# A nanobody against a DUF4911 domain-containing protein

Target, a DUF4911 domain-containing protein from a Deltaproteobacteria bacterium: MRETVTVHVRIPRREIAYFNFLLESYEGLASVSTLDPKEGVLELQVPPELMGELEAFLSGLREEIPLELLEVEPPQAP

Starting nanobody, numbered sequentially along the chain: DVQLQASGGGSVQAGGSLRLSCVASQNISSLRAIGWYRQVPGSQRERVALIARGKIDYAGSVEGRFTISRDNAKNSIYLQMNNLKPEDSAVYYCRALLSGDYWGQGTQVTVSS

Computed backbone of the complex, before any changes:
């Protein structure tokens, strides 16, 4: 039962499969859900201790595809 | 630093086959993602095929015709290209990414009708 940080990103919708493919290569970094497939909005759930690694992943990927960070929500308190 | 050396390009008639090879200077089993891109002059580089952690992703335009494979013992990846079309003509590059970002020199593939 681990708290997660919620991160929303927007990418071109044609890149969603590519994004998921690459993220899956990082075992246990984040879970991903597609919130809006037409607008390319993804929701990521990442352990707070791994936020640095997620930020590095997103920064590197931004060099190849357009990527917009929309929202970062802190872990939800019970 | 990872050095990548691509080879195997050439000229073929439509419907033909070519096999590209890319040799890495370091152990490719430790690389998070590696694969092939292509570029026609004046256009953006296009992803063709990638291997990431045992999974493979192909561009839709080549799926079913191209096969990427990896030989960890030889530190090499390959791209088997079958049923080639004039639209496949491009400079092909191998690339390692997510564990740094390294590009090989290109190898020209020319497919004539």
């Amino acid at each position: 039962m681990r708290e997660t940080v919620t991160v929303h990103v927007r990418i071109p919708r044609r890149e969603i499969a590519y994004f998921n493919f690459l993220l899956e290569s990082y075992e246990g970094l984040a879970s991903v859900s597609t919130l809006d497939p037409k607008e390319g909005v993804l929701e990521l759930q990442v352990p707070p201790e791994l936020m640095g690694e997620l930020e590095a992943f997103l920064s590197g990927l931004r060099e190849e595809i357009p990527l917009e960070l929309l929202e970062v929500e802190p872990p939800q308190a019970p | 630093d990872v050095q990548l050396q691509a080879s195997g390009g050439g000229s073929v008639q439509a419907g033909g086959s070519l096999r590209l090879s890319c040799v890495a200077s370091q152990n490719i089993s430790s690389l998070r993602a590696i694969g092939w891109y292509r570029q026609v002059p004046g256009s953006q580089r296009e992803r063709v095929a990638l291997i990431a952690r045992g999974k493979i992703d192909y561009a839709g335009s080549v799926e079913g015709r191209f096969t990427i494979s990896r030989d960890n013992a030889k530190n090499s990846i390959y791209l088997q290209m079958n049923n080639l079309k004039p639209e496949d003509s491009a400079v092909y590059y191998c690339r390692a990414l997510l564990s740094g970002d390294y590009w090989g020199q290109g190898t020209q593939v020319t497919v004539s009708s």

All structures and outcomes here are computed predictions, not measurements.

## The CDRs and target residues 18–27 and 63–64

Problem: Binder D57, in CDR2, rests against target F21. Does D57H sacrifice predicted binding strength?

Solution: Yes, a great deal, so the starting design remains the incumbent. The candidate has no reliable pose to explain the loss.

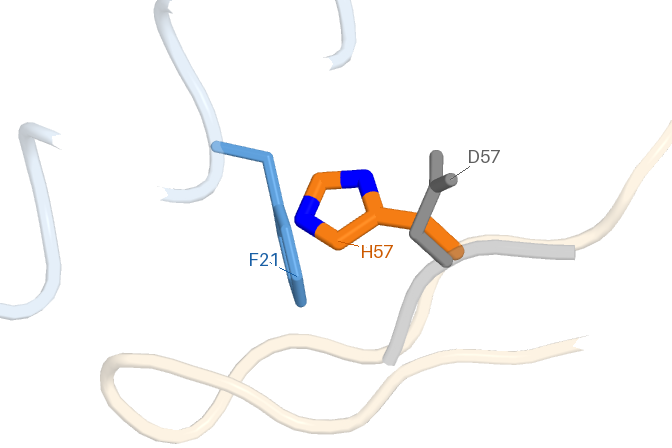
D57H overlaid on the earlier pose near target F21, with the old side chain gray, the new one orange and target residues blue. Dashes in these pictures mark polar contacts in a single prediction; a bond that most other predictions lack is treated as absent in the text.

Problem: Binder R32, in CDR1, lies against target S25 and Y26 and hydrogen-bonds to the S25 backbone. Will R32K let the binder engage more strongly in the model?

Solution: No, less strongly, and the pose is uncertain. Lysine keeps the charge, so arginine's broad, hydrogen-bonding tip may be what matters.

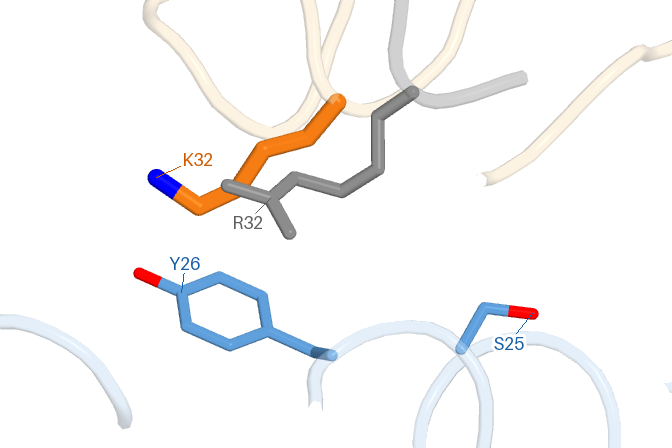
R32K beside target S25 and Y26.

Problem: Binder I51 in CDR2 grazes target F21, while in CDR3, R95 forms a salt bridge with target E64 and D101 sits near the like-charged target E63. Does I51L/R95F/D101S improve predicted binding over the incumbent?

Solution: No, it declines sharply, with no dependable pose. Losing the salt bridge is a plausible cause, but the substitutions cannot be judged separately here.

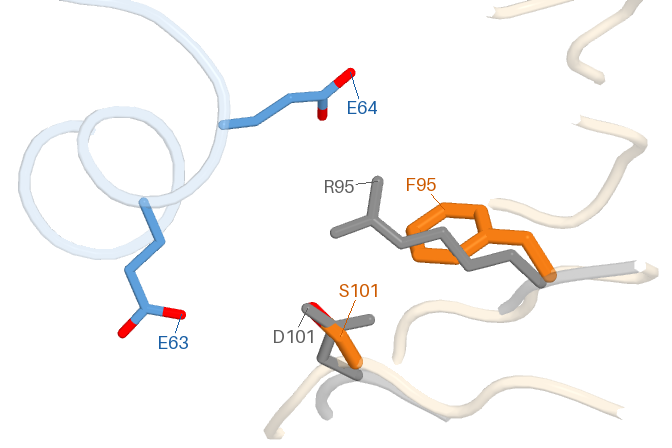
R95F/D101S overlaid on the earlier pose near target E63 and E64.

Problem: In CDR2, binder L50 contacts target Y18 and F21, R53 contacts target S25 and pairs with E27, and K55 contacts target F21 and pairs with E24. Is it true that L50M/R53T/K55R would leave predicted binding unaffected?

Solution: No, it would drop. Threonine cannot keep the E27 salt bridge, but without a trustworthy pose no single substitution can be blamed.

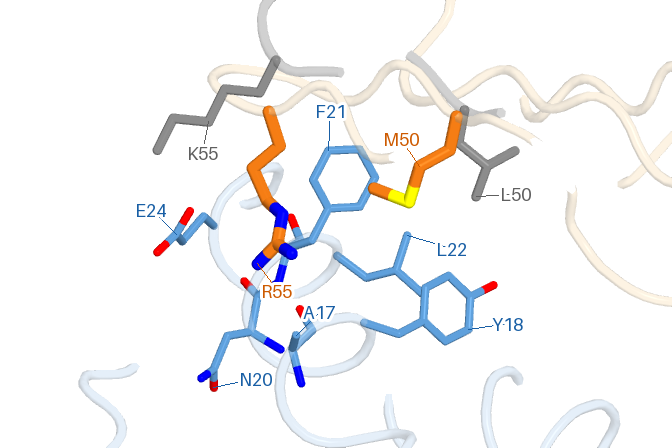
L50M/K55R overlaid on the earlier pose near target Y18, F21 and E24.

Problem: Binder L98, in CDR3, nestles against target L22, Y26 and F57. Is L98Y worth pursuing for binding?

Solution: No, it is predicted to bind worse, and its placement is unresolved. Tyrosine's larger, hydroxyl-tipped ring may fit this hydrophobic patch poorly.

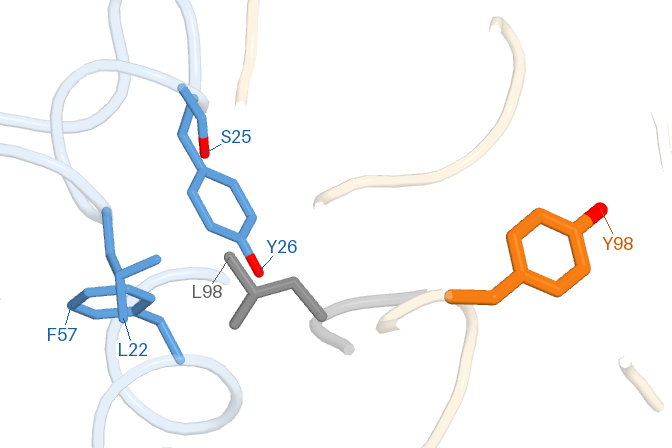
L98Y overlaid on the earlier pose near target L22, Y26 and F57.

Problem: Binder L50 lies against the rings of target Y18 and F21. Does L50I leave the target more firmly bound in the model?

Solution: Yes, more firmly, and this candidate becomes the incumbent. I50 keeps only the F21 contact, and binder R53 stops packing against target E27. These losses do not explain the gain, though isoleucine's branching near the backbone may suit the binder's strand.

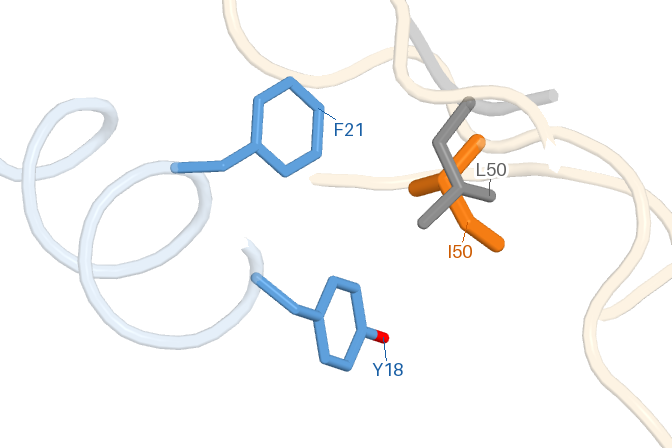
L50I beside target Y18 and F21.

Problem: With I50 in place, binder R32 still contacts target S25 and Y26 and hydrogen-bonds to the S25 backbone. Does R32K sacrifice predicted strength here?

Solution: Yes. K32 keeps Y26 but loses S25, again suggesting a need for arginine's tip. Binder K55 also loses its salt bridge to target E24, and binder L98 its backbone hydrogen bond to target Y26. New contacts from binder R95 to the target's G60 backbone and from binder L97 to target L22 apparently do not compensate.

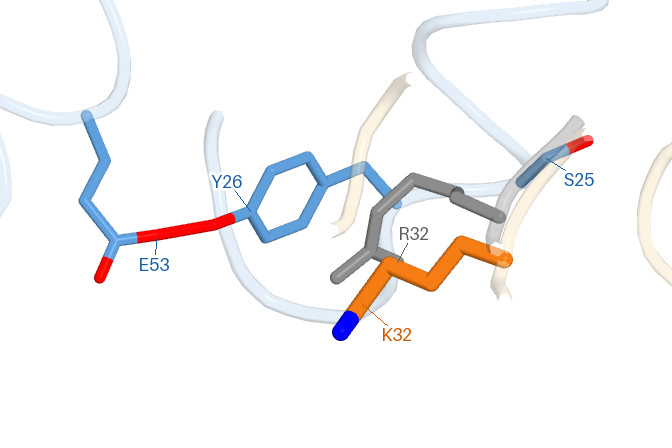
R32K beside target S25, Y26 and E53.

## CDR3 and CDR2 facing the target's helices

Problem: Binder L97, in CDR3, only brushes target Y18 and E64. Will L97F let the binder engage more strongly in the model?

Solution: No, far less strongly, and no convincing pose emerges. The bulkier ring may be hard to accommodate among its present neighbours.

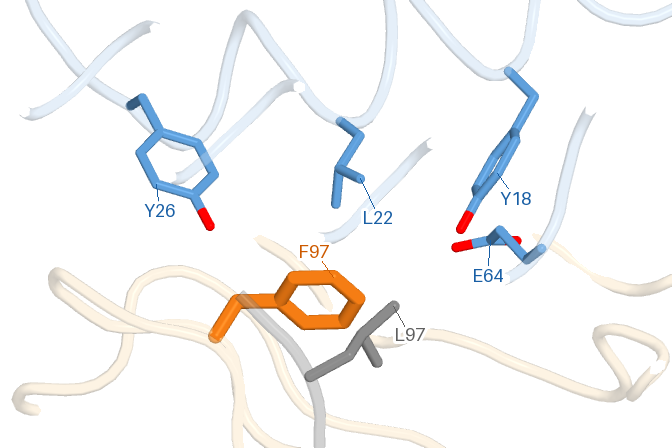
L97F near target Y18, L22, Y26 and E64.

Problem: Binder D101 holds a negative charge close to target E63. Does D101S improve predicted binding over the incumbent?

Solution: No, it declines. S101 removes the like charge and hardly reaches E63, but binder R47 loses its salt bridge to target E64, and binder L98 loses its contact with target L22 and its backbone hydrogen bond to Y26. These losses may outweigh any relief from repulsion.

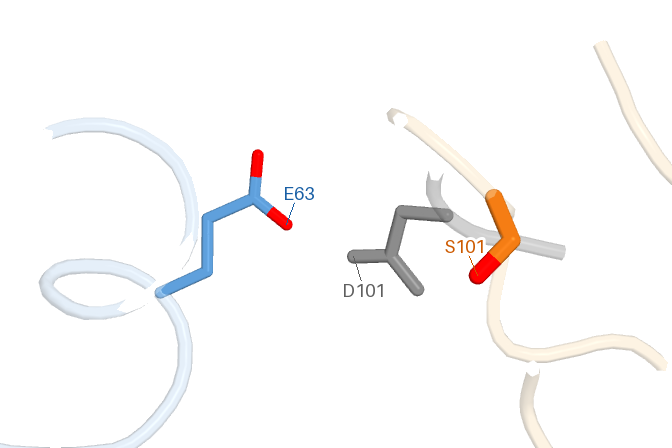
D101S beside target E63.

Problem: Binder I50 sits against target F21. Is it true that I50Y would leave predicted binding unaffected?

Solution: No, it would drop steeply. The pose is unreliable, but a site that accepts leucine and isoleucine may lack room for tyrosine.

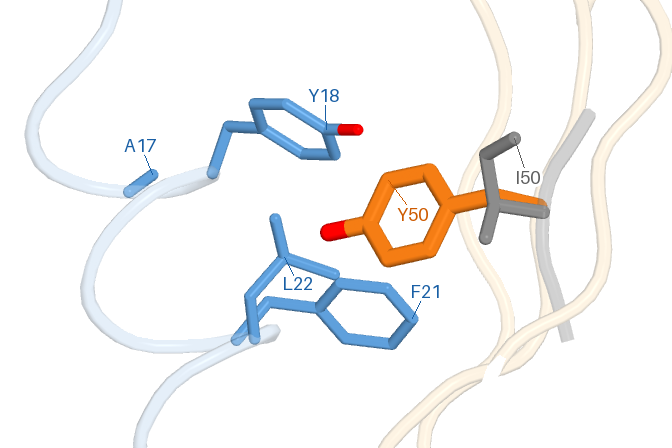
I50Y overlaid on the earlier pose near target Y18, F21 and L22.

Problem: Binder R95 forms a salt bridge with target E64. Is R95H worth pursuing for binding?

Solution: No, it is predicted to bind much worse, with no settled pose. Histidine is shorter and mostly uncharged, so it probably cannot sustain that bridge.

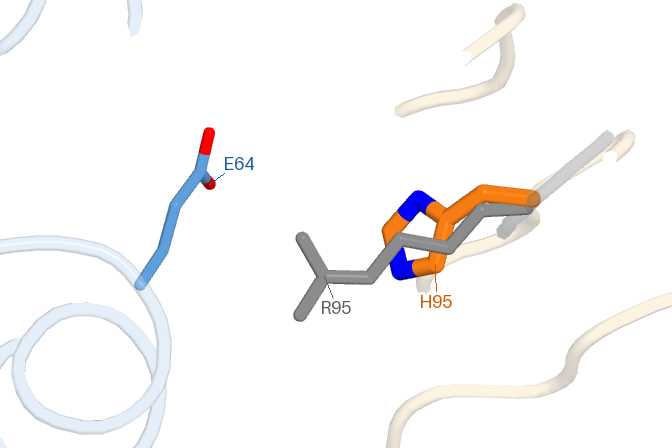
R95H overlaid on the earlier pose near target E64.

Problem: Binder D57 contacts target F21, binder L97 skims target Y18 and E64, and binder D101 lies near target E63. Does D57H/L97F/D101S leave the target more firmly bound in the model?

Solution: Yes, more firmly, and all three substitutions join I50 in the new incumbent. H57 meets target Y18 as well as F21, F97 settles against target L22, and S101 lightly touches target G60 and E63. Binder R95 adds a salt bridge to target E63 and a hydrogen bond to the G60 backbone, while binder R32's backbone gains a hydrogen bond to target S25. Binder L98 no longer packs against target L22, Y26 or F57.

Each substitution fares worse alone, although D57H is tested singly only without I50, so the benefit seems to depend on the combination. Perhaps F97 takes over hydrophobic contact from L98 while removing D101's charge frees R95 to reach E63.

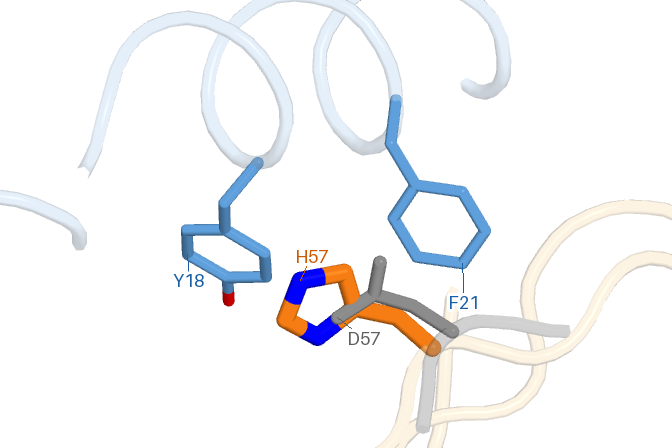
D57H beside target Y18 and F21.

Problem: Binder R95 now pairs with target E63 and E64 and hydrogen-bonds to the G60 backbone. Does R95S sacrifice predicted strength?

Solution: Yes, heavily, leaving no credible pose. Serine, like histidine and phenylalanine, lacks the long, positively charged side chain that this acidic patch appears to need.

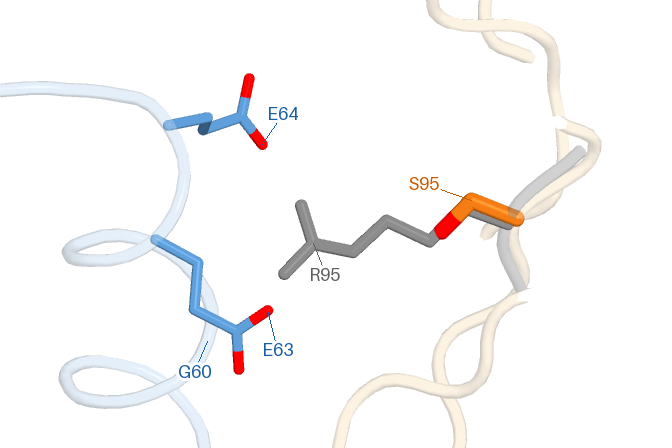
R95S overlaid on the earlier pose near target G60, E63 and E64.

## Around target F21 and S25

Problem: Binder R32 hydrogen-bonds to target S25 and contacts Y26, binder I50 contacts target F21, and binder L98's backbone hydrogen-bonds to target Y26. Will R32T/I50L/L98S let the binder engage more strongly in the model?

Solution: No, far less strongly. T32 still touches S25 and Y26 but makes no hydrogen bond to them, L50 contacts target Y18 and F21, and S98 scarcely reaches Y26. The lost hydrogen bonds and the reversal of L50I may all contribute.

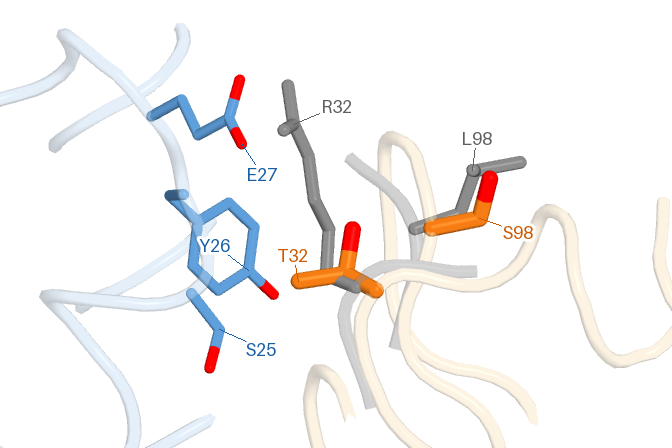
R32T/L98S near target S25, Y26 and E27.

Problem: Binder A52, in CDR2, lies against target F21. Does A52V improve predicted binding over the incumbent?

Solution: No, it declines. V52 reaches target L22 as well as F21, but the binder's I50, K55 and H57 lose their contacts with target F21, E24 and Y18, respectively. The extra bulk probably pushes CDR2 away from the helix.

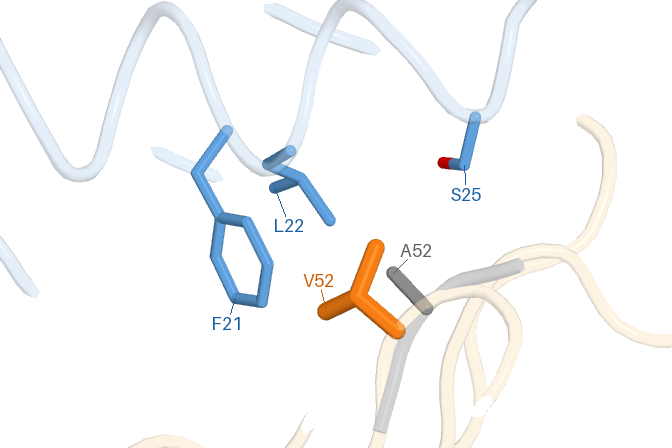
A52V beside target F21, L22 and S25.

Problem: Binder R53 contacts target S25 and forms a salt bridge with E27, in a target loop. Is it true that R53G would leave predicted binding unaffected?

Solution: Yes, essentially unaffected, and the incumbent stays. G53 makes only faint contact with S25, and binder R32 stops packing against it. The lost salt bridge seems to add little, perhaps because water competes for those charges.

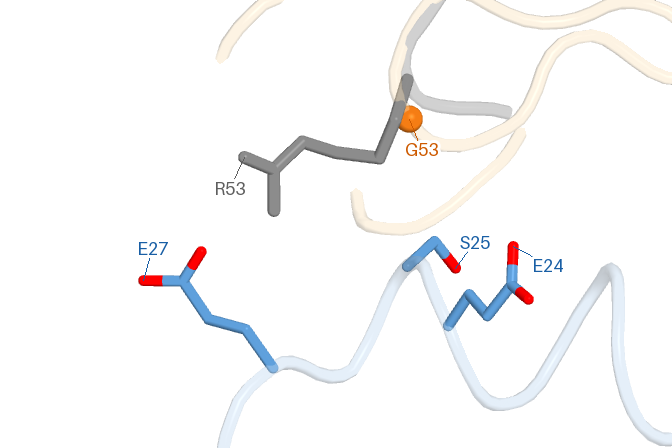
R53G near target E24, S25 and E27.

Problem: Binder I51 has no consistent contact with the target in the incumbent. Is I51L worth pursuing for binding?

Solution: Not for predicted binding, which is about unchanged, so I51 stays. L51 makes no lasting contact either, which likely explains why the swap is tolerated.

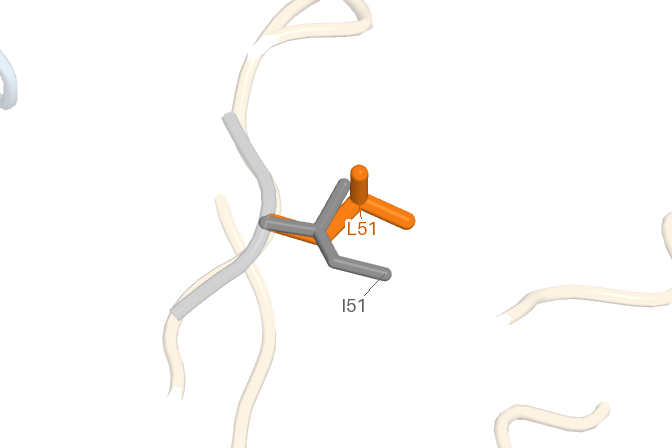
I51L, with no target residue close enough to be drawn.

## What this target wants from a binder

The best design carries L50I/D57H/L97F/D101S. It is predicted to bind far better than the start, though its modelled interface is only moderately confident.

Final sequence: DVQLQASGGGSVQAGGSLRLSCVASQNISSLRAIGWYRQVPGSQRERVAIIARGKIHYAGSVEGRFTISRDNAKNSIYLQMNNLKPEDSAVYYCRAFLSGSYWGQGTQVTVSS

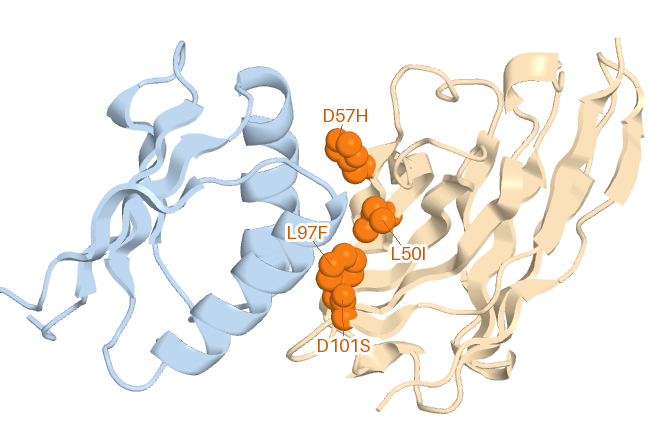
The whole final complex, with the target pale blue, the binder pale orange and side chains that differ from the start shown as orange spheres.

The predictions favor arginine at binder position 95, facing target E63 and E64, and at position 32, where it hydrogen-bonds to the backbone of target S25. The binder's framework adds polar contacts that no candidate tests directly: R47 with target E15 and E64, Y37 with target Y18 and E64, and W103 with target E63.

Around target F21, the predictions favor compact side chains, with isoleucine at binder position 50 and alanine at 52, alongside K55, which also pairs with target E24. Binder H57 against target Y18 and F21, F97 against target L22 and uncharged S101 near target E63 are favored only as a set. Binder L98 is best kept, while I51L and R53G make little difference.

The changes to avoid, according to the predictions, are replacing binder R95 or R32, even with lysine at 32, and adding bulk at binder positions 50, 52 or 98.